A binder for this site on a uracil-DNA glycosylase-like domain-containing protein from Enterobacterales faced a mixed chemical problem. Much of the surface consisted of loops, where acidic and basic side chains lay among prolines, glycines and exposed backbone. Any polar group buried there would need a partner to replace the water it lost.

Target sequence: MEQQRQSSINFRPFVGSKYAGSRYGVRVLVLGESHYADEHDVGHDYTLYVVKTHAYCAGIPFFSKLTAVLRGDTSYPTDEERFETWQHVAFYNFVQEIVGEGSRIPPTPEAWKAAEAPFFEVVRELDPDVILVLGSRLWDKVPNLPPEYPVEWCGITHPSGGMAYEPSIAALAESIAKAGGTFAKREEQL

Starting nanobody sequence: EVQLVESGGGLVQPGGSLTLSCAASGFTSTVTRDAWYRQAPGKKRELVAGIRNRGNTWYMDSVKGRFTISRDNAKNSVYLQMNSLRAEDTAVYYCARRVPGSEPYTPYYHWGQGTLVTVSS

Predicted complex (target, then binder):
Amino acid sequence: MEQQRQSSINFRPFVGSKYAGSRYGVRVLVLGESHYADEHDVGHDYTLYVVKTHAYCAGIPFFSKLTAVLRGDTSYPTDEERFETWQHVAFYNFVQEIVGEGSRIPPTPEAWKAAEAPFFEVVRELDPDVILVLGSRLWDKVPNLPPEYPVEWCGITHPSGGMAYEPSIAALAESIAKAGGTFAKREEQL
Amino acid sequence: EVQLVESGGGLVQPGGSLTLSCAASGFTSTVTRDAWYRQAPGKKRELVAGIRNRGNTWYMDSVKGRFTISRDNAKNSVYLQMNSLRAEDTAVYYCARRVPGSEPYTPYYHWGQGTLVTVSS
Repeated sequence: MEQQRQSSINFRPFVGSKYAGSRYGVRVLVLGESHYADEHDVGHDYTLYVVKTHAYCAGIPFFSKLTAVLRGDTSYPTDEERFETWQHVAFYNFVQEIVGEGSRIPPTPEAWKAAEAPFFEVVRELDPDVILVLGSRLWDKVPNLPPEYPVEWCGITHPSGGMAYEPSIAALAESIAKAGGTFAKREEQL
Repeated sequence: EVQLVESGGGLVQPGGSLTLSCAASGFTSTVTRDAWYRQAPGKKRELVAGIRNRGNTWYMDSVKGRFTISRDNAKNSVYLQMNSLRAEDTAVYYCARRVPGSEPYTPYYHWGQGTLVTVSS
């Protein structure tokens, strides 16, 4: 429990089992804005629950579209392809509180400010090479990082906000290349 | 069996120049993030400059314009050209390399043993 006593992180990042040794050759952190949930108690592992429940399986367009970008392939992914894709990235929502009842409610200025210290802790712990920022509102709010974290920032349109696949895939591929990696191809043919 | 070996440190007068070298051996990955760090007596180890395998560089503010990091992929070596040296540049300089790894929460830096740079009249 020592980590819980000292950390300002409320919702722990999801970290894929292959994040540090990903097929990209570099560390990709996917950064979302916030969790929107019913007023249920969601706990510190809610981001992990969200990824395991909604990114590993079909059913949620946000995650299906994001998975296609991460794969570099606009075809509809199978559950096996979703699971494998998400092992190669980390995922974290910047805002550390449930924002409201609906996804149209923006975080308060206080919530944005409170998100900065936990974000610096996540960056220190995960040491990402690329941060994929989902949506222009989040893009405008992320803080600068010190030189010790030479991150390639990649901004794309939010997957729920009219995201086009080809420009998003191209942006991610460019940032991965600048970071020294290679854009992942689909797993080897059988 | 991976190894980083620094060389090129020494005593130099203020305003002088030195080139530090870091020879890497035993690494199999071509995706690397290399950096020079330094540690002065009684201070924390701090970043000086970094470079990625494709040549992107970054520097701490106090060395910009005076120091240049570079790499030679064929020799698997990283260099730090230090010009216009100042007394505050006195430190042990360490080469560090991060490669892809399997440990998600631990930085995978490999470190050299360090080379001493003394700037003194």

All structures were predicted, and each effect came from comparing modelled interfaces, not from measurement. Residues are numbered sequentially along each chain, without an antibody numbering scheme. Each mutant was made from the best design so far, called the parent.

## R54N and S102D

Engineered into the starting nanobody, R54N and S102D greatly tightened predicted binding. In CDR2, R54 had hydrogen-bonded to the backbone of target G181; N54 bonded instead to that of A177 and K178, still resting against G180. In CDR3, S102 had grazed target A20, whereas D102 made a backbone hydrogen bond to target R27. A short amide may suit the helix end, and an acid the nearby arginine, but neither replacement was tested alone. Both were carried forward.

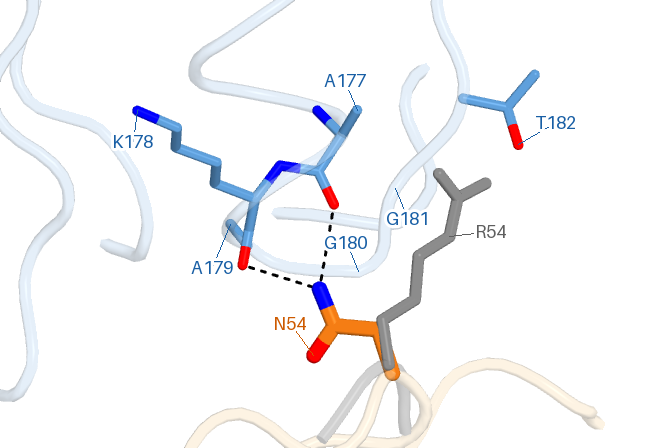
R54N beside target A177, K178 and G180, with the old side chain gray, the new one orange and target residues blue. The close-ups each come from a single predicted structure, whose polar contacts are dashed; only those that persist from model to model count as bonds in the text.

## P100R

Compared with the parent, P100R was predicted to reduce affinity sharply. P100 in CDR3 had lain against target G25, and the mutant could not be placed reliably on the target. Arginine may have been too bulky, or the loop may have needed proline's rigidity. The parent was kept.

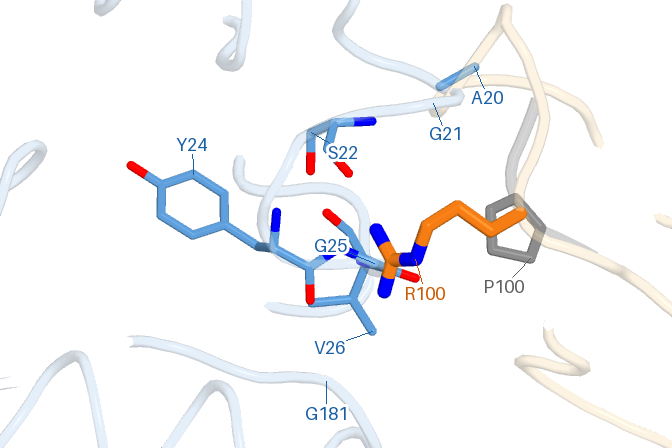
P100R overlaid on the parent's pose, near target A20, G21 and G25.

## N56D and P107A

With N56D and P107A, modelled binding deteriorated greatly. N56 had hydrogen-bonded to the backbone of target K178, and P107 had brushed target D127; the mutant found no dependable orientation. Aspartate lacks asparagine's hydrogen-bond donor and alanine frees the backbone, so either could have been responsible. Neither was retained.

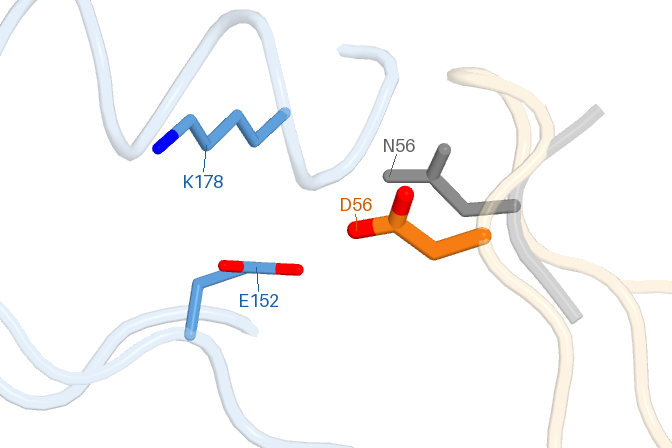
N56D overlaid on the parent's pose, near target E152 and K178.

## R98W

Introduced into the parent, R98W greatly loosened predicted binding. R98 had formed salt bridges with target D127 and D129, hydrogen-bonded to the D127 backbone, and lain against target R27 despite their like charges. No convincing complex emerged with tryptophan, probably because a neutral ring could not satisfy the acids. Arginine stayed.

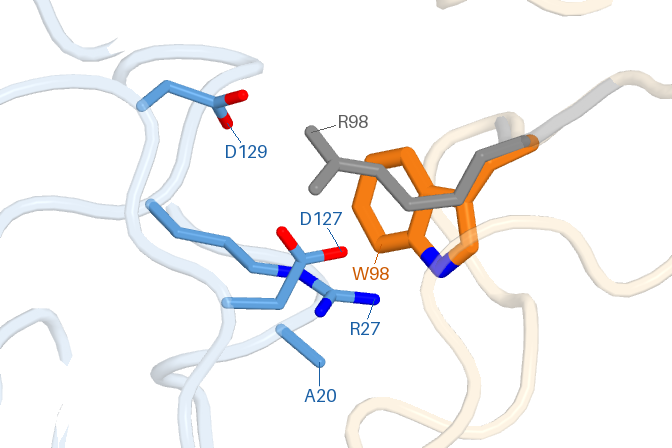
R98W overlaid on the parent's pose, near target R27, D127 and D129.

## P107T

Relative to the parent, P107T was expected to lower affinity steeply. Proline had only skimmed target D127, and threonine skimmed both D127 and R124. These contacts did not explain the loss, although proline may have held CDR3 in shape. The replacement was dropped.

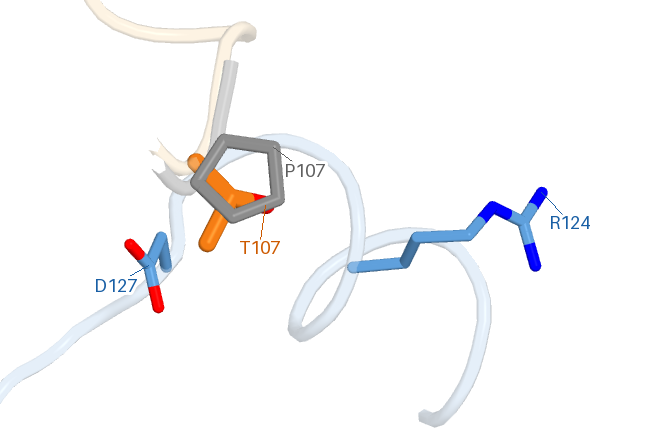
P107T beside target R124 and D127.

## R98H

For R98H, computed binding fell far below the parent's. The model gave no reliable arrangement to replace arginine's salt bridges with target D127 and D129. Histidine, shorter and mostly uncharged at neutral pH, presumably lacked both reach and charge. The parent stood.

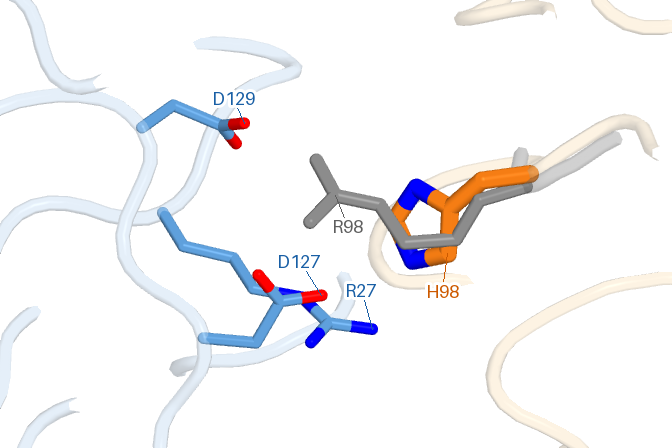
R98H overlaid on the parent's pose, near target R27, D127 and D129.

## W58M

Built into the parent, W58M severely weakened predicted binding. W58 had rested against target P150, and the mutant's placement was uncertain. Aromatic faces stack well on proline rings, an arrangement that flexible methionine probably could not reproduce. Tryptophan was kept.

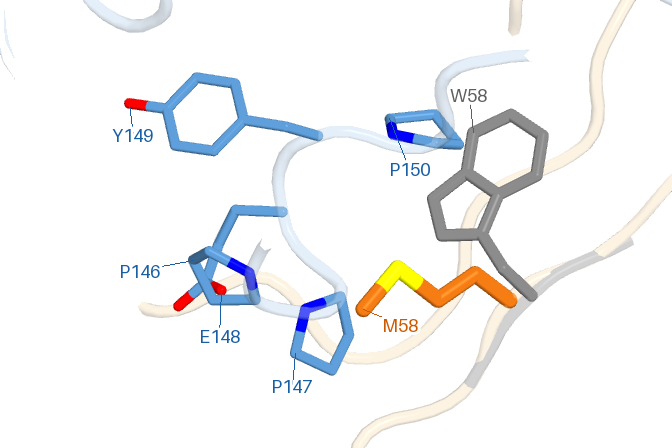
W58M overlaid on the parent's pose, near target P146 through P150.

## Y59F

Compared with the parent, Y59F was predicted to enhance affinity. With or without its hydroxyl, the ring made only glancing contact with target P147, while the binder's framework residue L47 regained the packing on P147 seen in the starting design. The benefit may therefore have been indirect. This mutant became the parent.

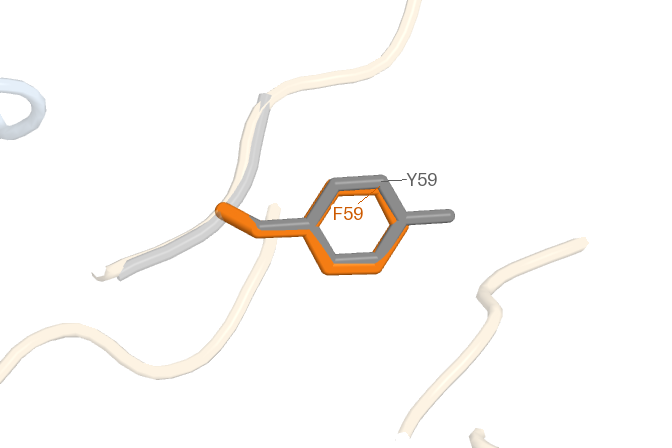
Y59F, with no target residue close enough to be drawn.

## N54S and R98E

With N54S and R98E, modelled binding worsened greatly. The parent had used N54 to bond to the backbone of target A177 and K178, and R98 to pair with target D127 and D129; the mutant had no well-defined pose. Glutamate probably repelled those acids, though the shorter serine may also have contributed. Both were discarded.

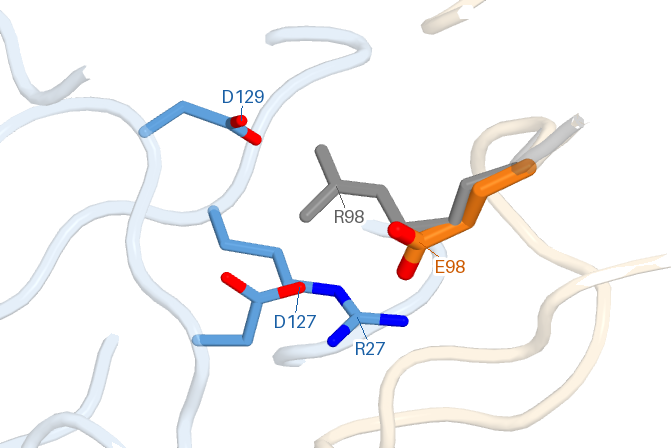
R98E overlaid on the parent's pose, near target R27, D127 and D129.

## T106S

Engineered into the parent, T106S left predicted binding about the same. T106 had made no consistent contact, whereas serine grazed target E125 and binder P104 settled against target Y19. Threonine's methyl group apparently mattered little, and the parent was retained.

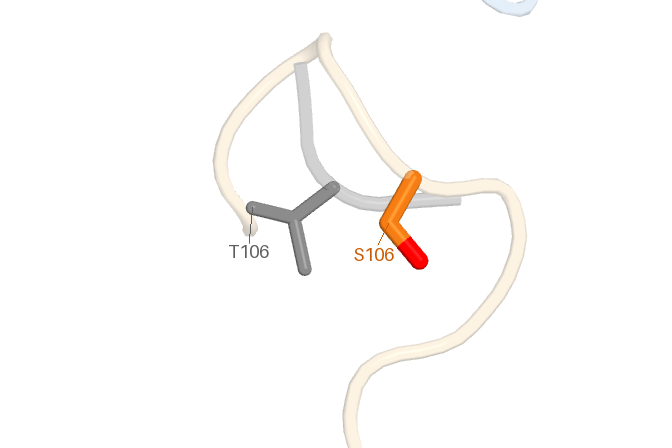
T106S, with no target residue near enough to be shown.

## Y105G

Relative to the parent, Y105G was expected to raise affinity. Tyrosine had leaned on target E125, whereas glycine hydrogen-bonded to it, backbone to backbone. Binder P104 also gained packing against target Y19 and A20. Removing the ring plausibly let the main chain of CDR3 approach more closely. The replacement was carried forward.

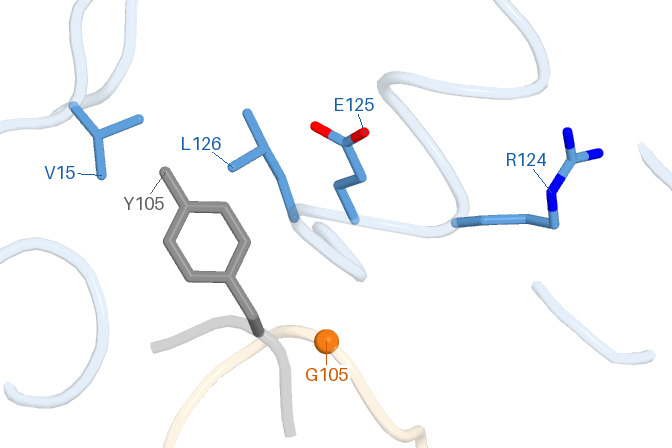
Y105G beside target V15, R124, E125 and L126.

## R98G

For R98G, computed binding deteriorated sharply. Glycine removed the side chain that had bridged target D127 and D129, and no trustworthy pose resulted. Since large and small substitutes alike fared badly, the likeliest cause was the loss of arginine's charge and reach. The parent was unchanged.

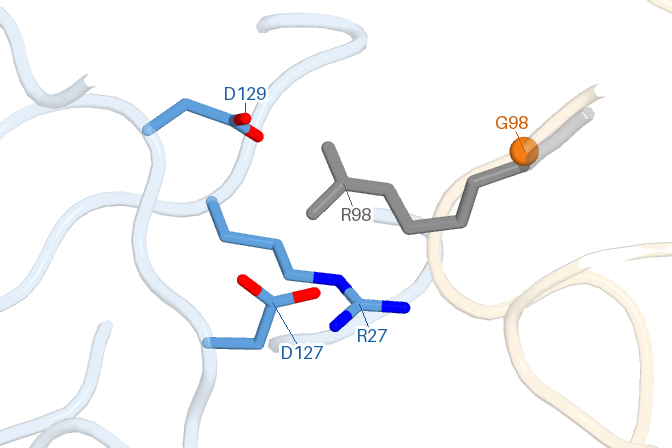
R98G overlaid on the parent's pose, near target R27, D127 and D129.

## N53T

Introduced into the parent, N53T loosened predicted binding. N53 had packed against target G180 and hydrogen-bonded to its backbone, but threonine kept no lasting contact. Its shorter, branched side chain perhaps could not reach. Asparagine stayed.

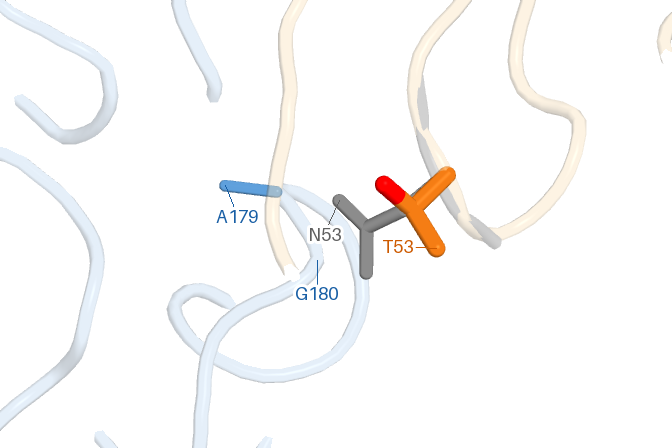
N53T beside target A179 and G180.

## S29Y and P100R

Compared with the parent, S29Y with P100R was predicted to reduce affinity greatly. Neither residue at position 29 engaged the target steadily. Where P100 had made only light contacts, R100 hydrogen-bonded to the backbone of target G21 and S22 and pressed against G21 and G25. Binder Y108 gained packing on target A20, and binder Y109 bonded to target R27 and D127.

However, binder D102 lost its bond to target R27, and binder P104 left target Y19 and A20. As P100R alone had also fared badly, a disturbed CDR3 was the likely explanation. Neither replacement was kept.

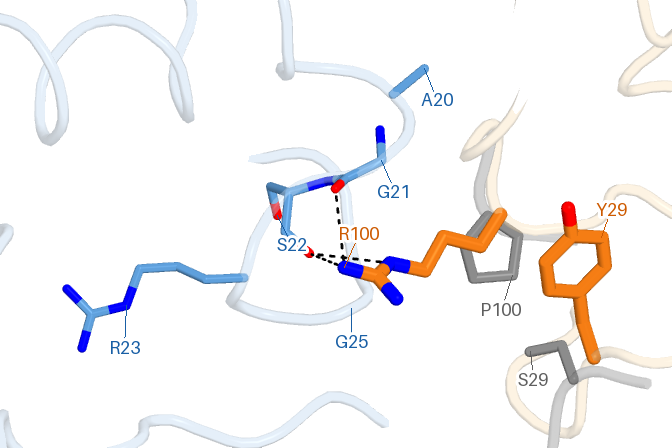
P100R and S29Y, shown with target A20, G21, S22, R23 and G25.

## N54D and N56Y

With N54D and N56Y, modelled binding declined steeply. The asparagines had between them bonded to the backbone of target A177 and K178, and the mutant could not be positioned with confidence. Aspartate may have been repelled by backbone carbonyls, or tyrosine may have crowded the site; the effects could not be separated. The parent was retained.

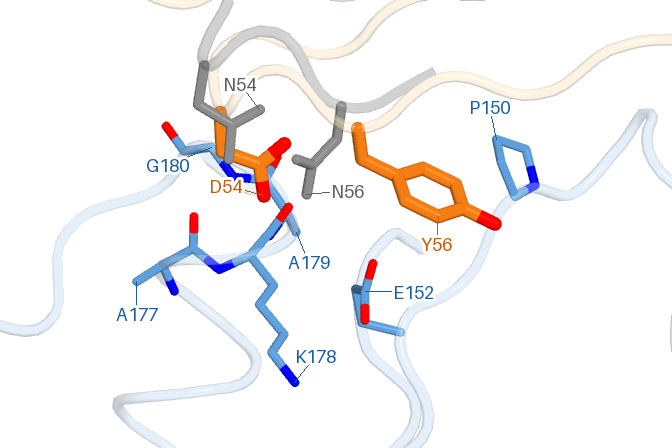
N54D and N56Y overlaid on the parent's pose, near target E152, A177, K178 and G180.

## The final design

The best design of the series carried R54N, Y59F, S102D and Y105G. Its interface was modelled with confidence, and its predicted binding ranked far above that of the start.

Final sequence: EVQLVESGGGLVQPGGSLTLSCAASGFTSTVTRDAWYRQAPGKKRELVAGIRNNGNTWFMDSVKGRFTISRDNAKNSVYLQMNSLRAEDTAVYYCARRVPGDEPGTPYYHWGQGTLVTVSS

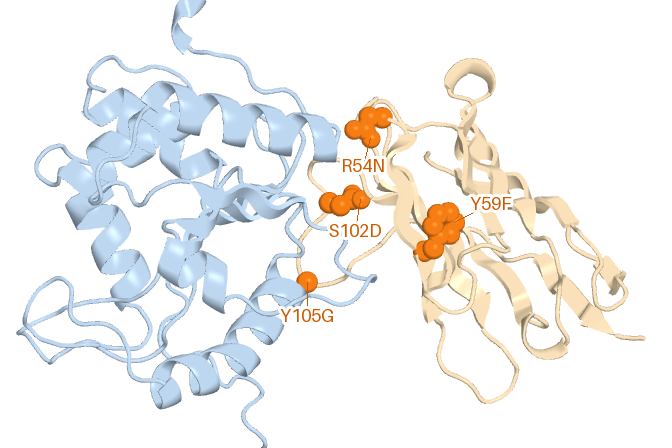
The final complex, with the target pale blue, the binder pale orange and side chains that differ from the start as orange spheres.

The predictions favored a binder that met target D127 and D129 with arginines. Binder R98 tolerated none of the replacements tried, while R33 and R52 made salt bridges to the same patch but were never varied. In CDR2, the preference was for neutral amides at 53, 54 and 56 to bond to the target backbone from A177 to G180, although only 53 was tested alone. Tryptophan at 58 suited target P150, and phenylalanine outranked tyrosine at 59.

In CDR3, the predictions favored prolines at 100 and 107 and glycine at 105, with D102 and P104 adding backbone bonding and packing. They argued against an acid facing the target's aspartates, against giving up the CDR2 amides or tryptophan, and against trading those prolines away, even for new contacts.